Target, the U32 family peptidase C-terminal domain-containing protein from Marinimicrobium alkaliphilum: QQWVAEPVAEQGGWTEVDAKNGFAVGDRLTLLTPAGNHTFTPTALRDKTGQPIERAPGSGHRVQLQLPEGCEPSMALVVREL

Starting design, a 76-residue minibinder: SNRETIRAMIRALIEVQELANAGASNKVVVAKLEEYKKKFEEYYRRAKEEVGEDDPDLKTIASLLRIYQRWINAFQ

Structure prediction before any mutation:
């Protein structure tokens, strides 16, 4: 598994994340939390200004995605299966 | 390597989830998290001396160690 994002803030149904490695709309991702794993496939991503994008660049770029309901972002990691 | 250590740290969190799901007490889960955290902190200190704290993989390890502490707190 590869760590692709760390959630840093919530805003209006969107989660701002710090991208660690690149990922894209349509990738199968997993949210790891103390309470369990939540697999999801993002259907939309936004850049830091809220503009739609298809791919998050890695290396510390800030992007927005929607996480599964009920998650506590401060305890979570977003990973991709290798 | 630092990359292998990052993968091991993520695997360890999954193992901890499996312990909790199997019915292990919070005390047992916290003890396991602390054991892993201590192991990876020792790795971090040595790796920092060799490559410096600005190395991207080392920054990732430092971030994961903060997440380990958050998980410890969540189970207490």
């Amino acid at each position: 598994q590869q760590w692709v994002a760390e959630p840093v803030a919530e805003q209006g149904g969107w989660t701002e994340v710090d991208a660690k490695n690149g990922f894209a709309v349509g990738d199968r991702l997993t949210l790891l939390t103390p309470a369990g794993n939540h697999t999801f496939t993002p259907t939309a991503l936004r850049d830091k200004t809220g503009q739609p994008i298809e791919r998050a660049p890695g290396s510390g770029h800030r992007v927005q995605l929607q996480l599964p309901e009920g998650c506590e972002p401060s305890m979570a990691l977003v990973v991709r299966e290798l | 390597s630092n990359r292998e250590t990052i993968r091991a740290m993520i695997r360890a969190l999954i193992e901890v989830q499996e312990l909790a799901n199997a019915g292990a007490s919070n005390k047992v889960v916290v003890a396991k998290l602390e054991e892993y955290k201590k192991k990876f902190e020792e790795y971090y200190r040595r790796a920092k001396e060799e490559v410096g704290e600005d190395d991207p993989d080392l920054k990732t390890i430092a971030s994961l160690l903060r997440i380990y502490q958050r998980w410890i707190n969540a189970f207490q």

The binder lay across target strands and loops, using helices 1 and 3. Its Ile10, Thr60, Ser63, Leu64 and Ile67 surrounded the target's Trp3, while its Trp71, Ala74 and Phe75 covered the target's Pro34. Binder Gln17 supplied hydrogen bonds, and binder Arg70 paired with target Glu6. All structures and binding outcomes here were computed, and none came from measurement.

## Variant 1: Q17K and A74E

Q17K with A74E gave a much poorer predicted binder than the start. Binder Gln17 had hydrogen-bonded to the target's Asn37 and the backbone of Thr33 and Gly36, while binder Ala74 rested against target Pro34 and Met75. The variant could not be placed reliably. Either disrupted hydrogen bonding or charge on a nonpolar patch could be responsible.

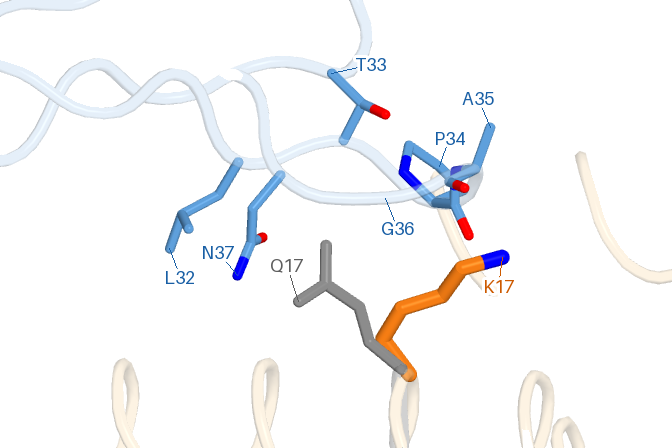
Q17K, overlaid on the earlier pose beside target Leu32 to Asn37, with the old side chain gray, the new one orange and target residues blue. Only one of the repeated predictions is pictured each time, with dashes for its possible hydrogen bonds; some don't hold up in repeat predictions, and the text doesn't count them.

## Variant 2: P56H

P56H left predicted affinity about the same. In helix 3, proline had made no consistent target contact, and histidine only grazed the target's Ser59, apparently too little to matter. The start remained the running best.

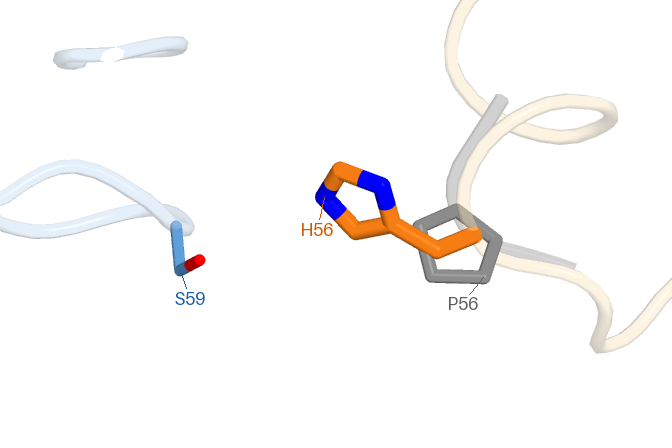
P56H beside target Ser59.

## Variant 3: R7Y

R7Y made little difference to predicted binding and was not kept. This helix 1 position traded a glancing contact with target Gln1 for packing against target Leu82. Both are chain ends, which may offer little firm support.

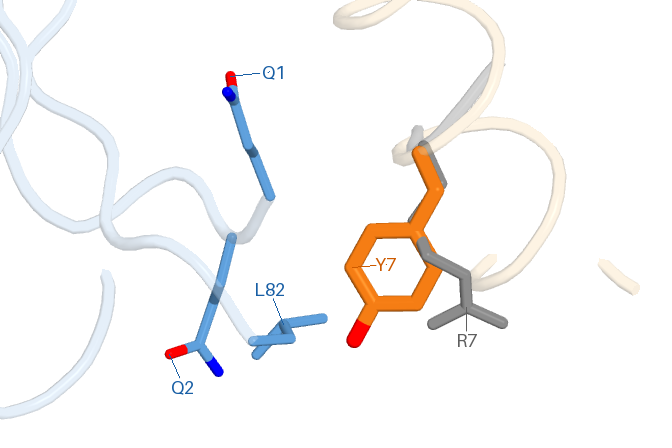
R7Y with target Gln1, Gln2 and Leu82.

## Variant 4: R11D and T60L

With R11D and T60L, predicted affinity increased, and both were carried forward. Binder position 11 had no stable target contact before or after. In helix 3, Leu60 kept threonine's contact with target Trp3 and also reached target Lys20. Added nonpolar packing is the likelier explanation, though the substitutions were not separated.

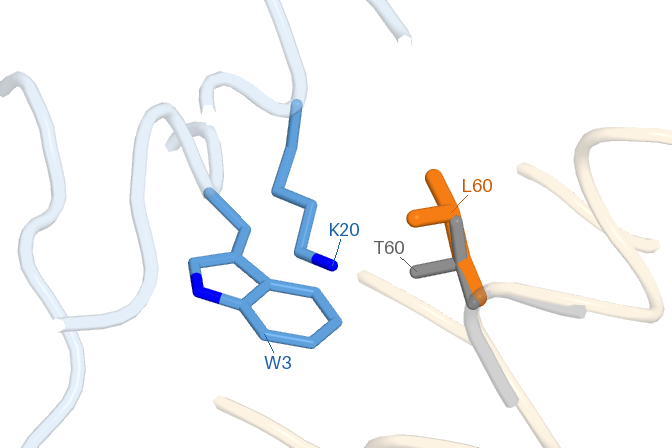
T60L with target Trp3 and Lys20.

## Variant 5: L13Y and L60Y

L13Y and L60Y were predicted to destabilize the complex greatly and were dropped. The binder's Leu13 had brushed target Leu77, and its Leu60 had lain against target Trp3 and Lys20. No dependable binding arrangement emerged, so crowding by either tyrosine is only a possibility.

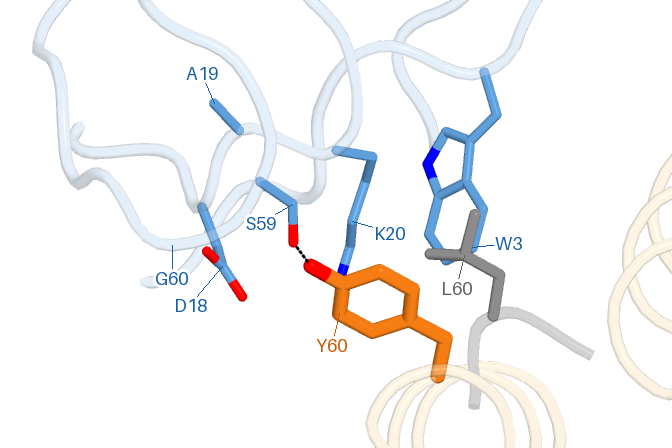
L60Y near target Trp3, Lys20 and Ser59.

## Variant 6: S63D

S63D produced a much better predicted binder, which became the running best. Aspartate preserved serine's packing on target Trp3 and added a salt bridge to target Lys20. Binder Ile67 also gained contact with target Glu6. The new charge pair probably drove the gain, outweighing any repulsion as binder Arg66 came near the same lysine.

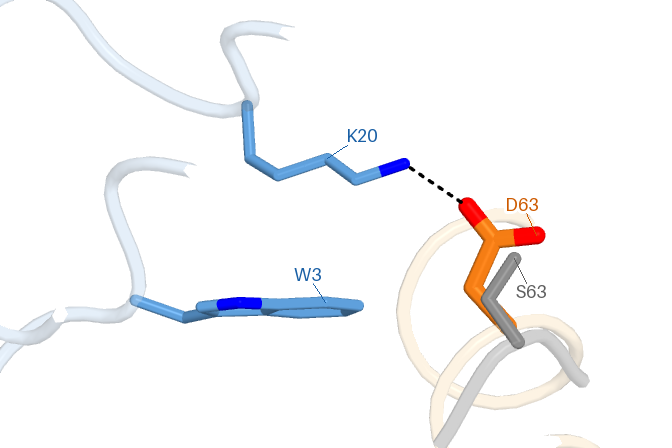
S63D with target Trp3 and Lys20.

## Variant 7: I10R and Q17M

Predicted affinity decreased sharply with I10R and Q17M, and neither was kept. Binder Ile10 had packed against target Trp3 and Val79, and binder Gln17 had hydrogen-bonded to target Thr33 and Asn37. The variant's placement was uncertain. Arginine may suit that nonpolar surface poorly, and methionine cannot reproduce glutamine's hydrogen bonds.

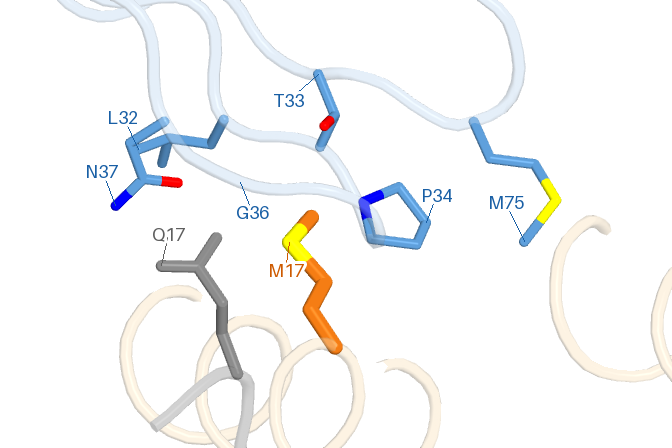
Q17M near target Thr33, Gly36 and Asn37.

## Variant 8: I10D and L64M

Combining I10D and L64M gave a far poorer predicted binder, which was discarded. Both original side chains had touched target Trp3, and no reliable complex was modelled for their replacements. Together with variant 7, this suggests that binder position 10 tolerates neither charge, although each result included a second substitution.

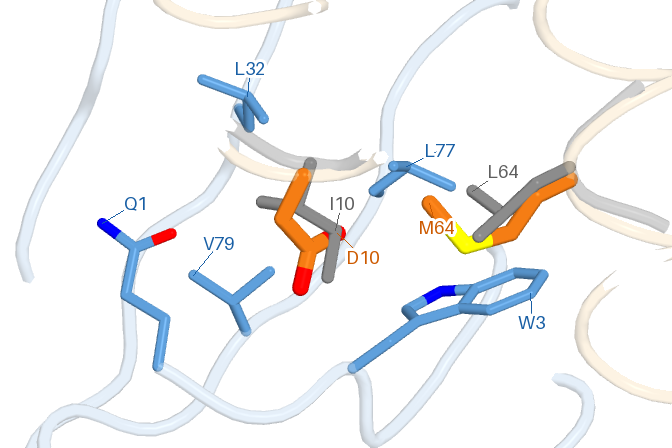
I10D and L64M with target Gln1, Trp3, Leu32, Leu77 and Val79.

## Variant 9: D63S and R70Y

D63S plus R70Y was predicted to destabilize the complex severely, so the running best stood. Binder positions 63 and 70 still packed on target Trp3 and Met75, respectively, but lost their salt bridges to target Lys20 and Glu6. Some packing elsewhere also disappeared. Reversing variant 6 could explain much of the loss, leaving tyrosine's share unknown.

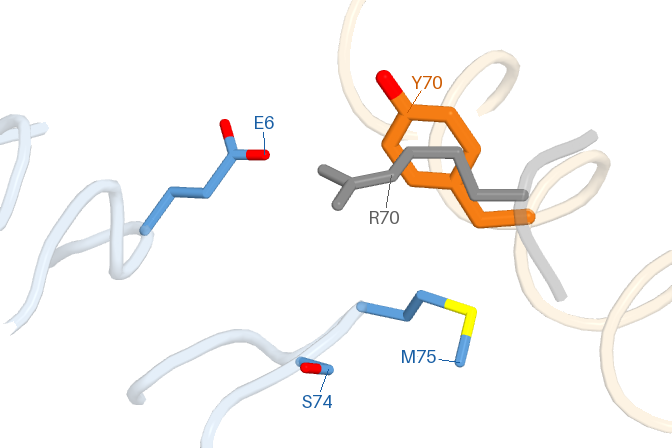
R70Y with target Glu6, Ser74 and Met75.

## Variant 10: L60A

L60A was roughly neutral for predicted affinity, and leucine stayed. Alanine still touched target Trp3 but no longer reached target Lys20, and binder Arg66 lost a salt bridge to target Glu6. The contacts do not explain this tolerance, which cautions against crediting variant 4 to leucine's reach alone.

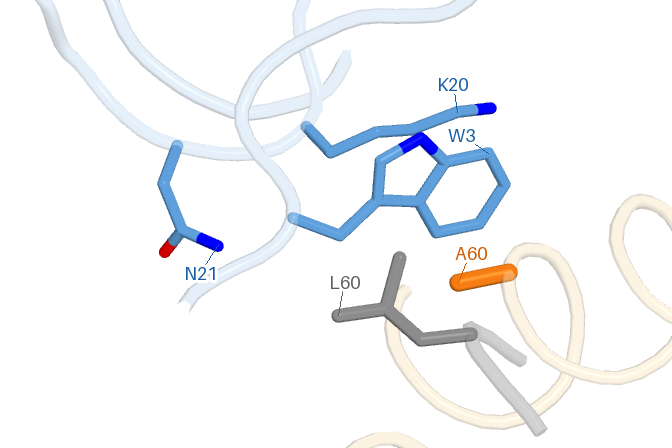
L60A with target Trp3, Lys20 and Asn21.

## Variant 11: D63N and F75V

After D63N and F75V, predicted affinity decreased steeply, and the pair was rejected. Binder Asn63 stayed on target Trp3 and hydrogen-bonded to target Glu6, but lacked the charge to bridge to target Lys20. Binder Val75 lost phenylalanine's contact with target Pro34. Either loss could have mattered.

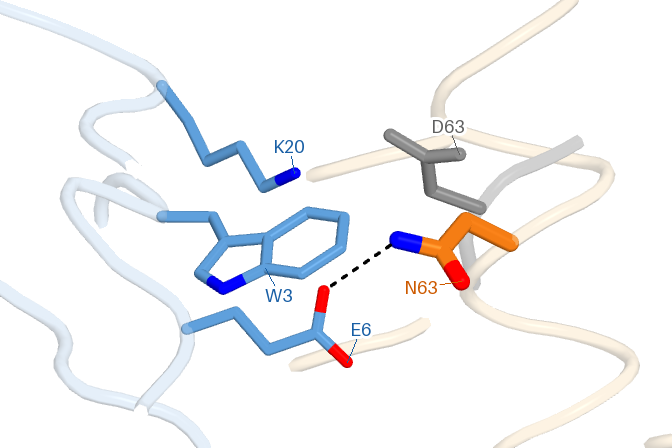
D63N with target Trp3, Glu6 and Lys20.

## Variant 12: P56H

P56H, now in a binder carrying R11D, T60L and S63D, gave a better predicted binder and was kept. Where proline had no lasting contact, histidine hydrogen-bonded to the target's Asn21 and Lys20 backbone. It had been neutral in variant 2, so the intervening substitutions may have positioned helix 3 to reach this loop.

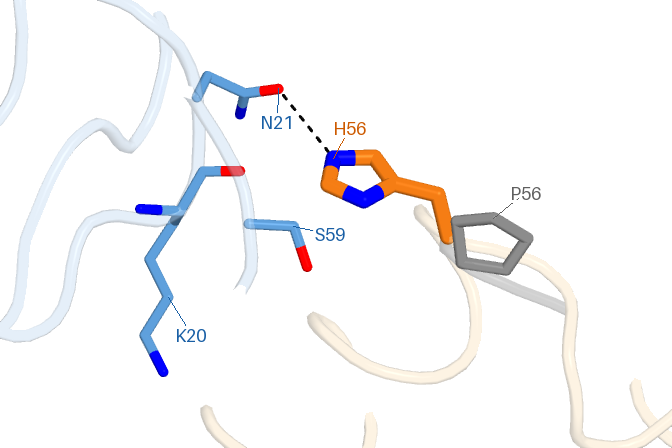
P56H with target Lys20, Asn21 and Ser59.

## Variant 13: I14R and R70A

I14R and R70A were predicted to stabilize the complex, and both entered the running best. Binder Arg14 retained isoleucine's packing on target Leu32, adding a hydrogen bond to target Gln1 and a salt bridge to target Glu81. The binder's Ile10 and Asp11 also engaged that glutamine.

By then binder Arg70 only packed against target Met75, as alanine also did. The gain plausibly came from Arg14's nonpolar stem and charged tip, but neither substitution was tested alone.

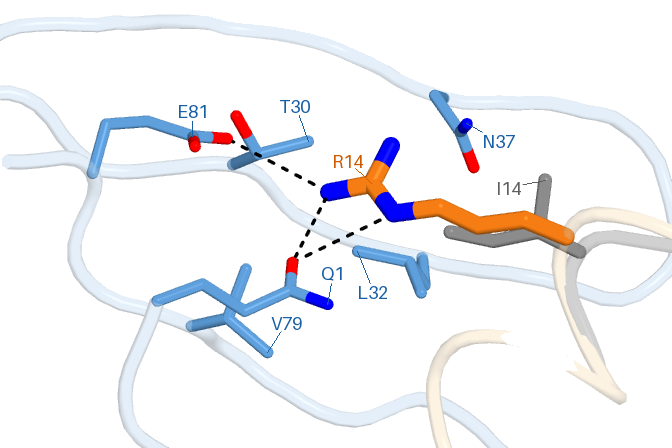
I14R near target Gln1, Leu32 and Glu81.

## Variant 14: V29K

V29K had no appreciable effect on predicted affinity and was left out. Neither valine nor lysine at this helix 2 position engaged the target, which fits the outcome.

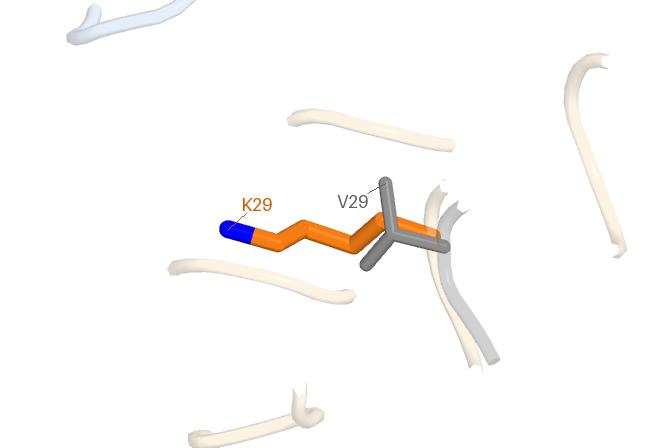
V29K, with no target residue close enough to draw.

## Variant 15: N21Q and F75Y

N21Q with F75Y yielded a comparable predicted binder, so the running best held. Binder position 21, previously out of contact, now skimmed target Gly36. Binder Tyr75 preserved the ring packing on target Pro34 and added a hydrogen bond to its backbone, which may merely have replaced one to water.

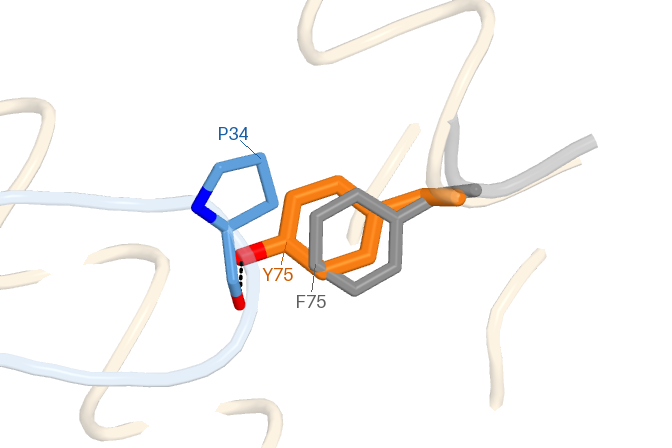
F75Y beside target Pro34.

## Variant 16: N21Q

On its own, N21Q left predicted affinity essentially unchanged and was not adopted. Unlike asparagine, the longer glutamine just reached the target's Ala35 and Gly36 from helix 1, probably too lightly to contribute.

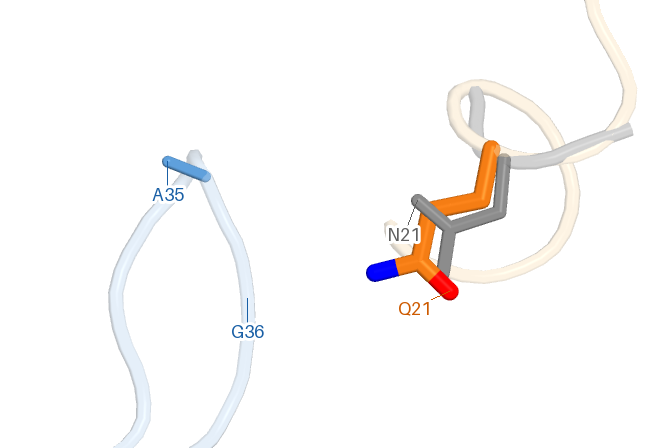
N21Q with target Ala35 and Gly36.

## Variant 17: Q17S and N21Q

Predicted binding held about level with Q17S and N21Q, and neither was retained. Binder Ser17 reproduced glutamine's hydrogen bonds to the target's Thr33 backbone and Asn37, while binder Gln21 again made only faint contact. Hydrogen bonding seems to matter more than length at position 17.

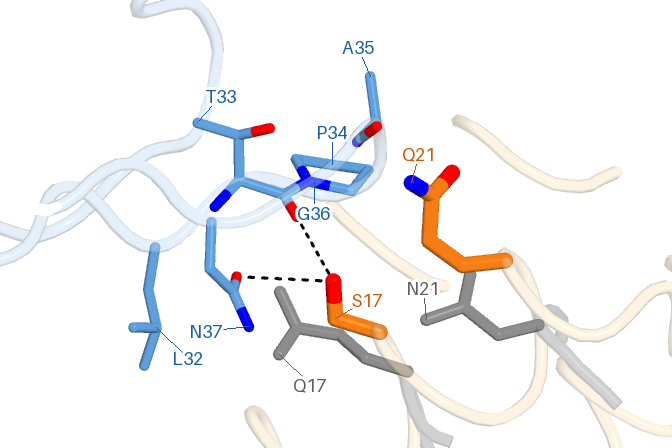
Q17S and N21Q beside target Leu32 to Asn37.

## Variant 18: R14F and A74V

R14F and A74V scarcely altered the predicted stability of the complex and were not carried forward. Binder Phe14 gave up arginine's polar bonds but spread over the target's Gln1, Thr30, Leu32, Asn37 and Val79, perhaps compensating through packing. Binder Val74 touched target Pro34 and Met75, as alanine had.

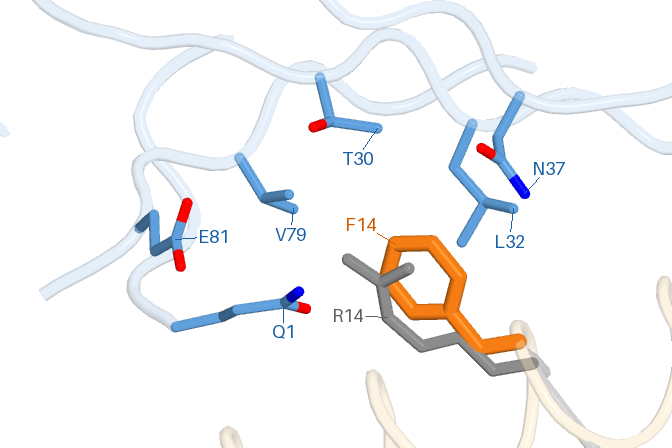
R14F with target Gln1, Thr30, Leu32, Asn37, Val79 and Glu81.

## The final design and what the target favors

The overall best was variant 13: SNRETIRAMIDALREVQELANAGASNKVVVAKLEEYKKKFEEYYRRAKEEVGEDDHDLKLIADLLRIYQAWINAFQ

It carried R11D, I14R, P56H, T60L, S63D and R70A, and was a far better predicted binder than the start, with a confidently modelled interface.

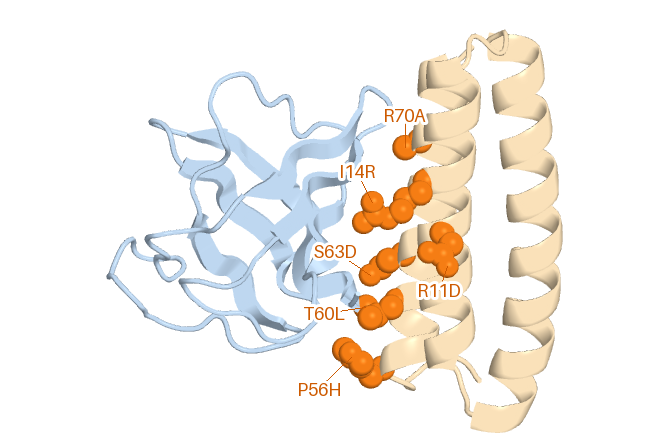
The final complex, with the target pale blue, the binder pale orange and side chains that differ from the start as orange spheres.

The predictions favored nonpolar side chains around target Trp3, at binder positions 10, 60, 64 and 67, with either leucine or alanine serving at 60. The clearest single gain was binder Asp63 opposite target Lys20, after which binder His56 could hydrogen-bond to the same loop. Binder position 14 suited arginine or, apparently, phenylalanine, and position 17 suited a neutral hydrogen-bonding side chain such as glutamine or serine.

Around target Pro34 and Met75, the favored binders kept Trp71, which was never varied, along with a small nonpolar residue at 74 and an aromatic ring at 75. Alanine sufficed at 70. The predictions argued against removing the negative charge at binder position 63. Less certainly, because the evidence came only from paired substitutions, they disfavored charge at 10, lysine or methionine at 17, tyrosine at 13 or 60, glutamate at 74 and valine at 75.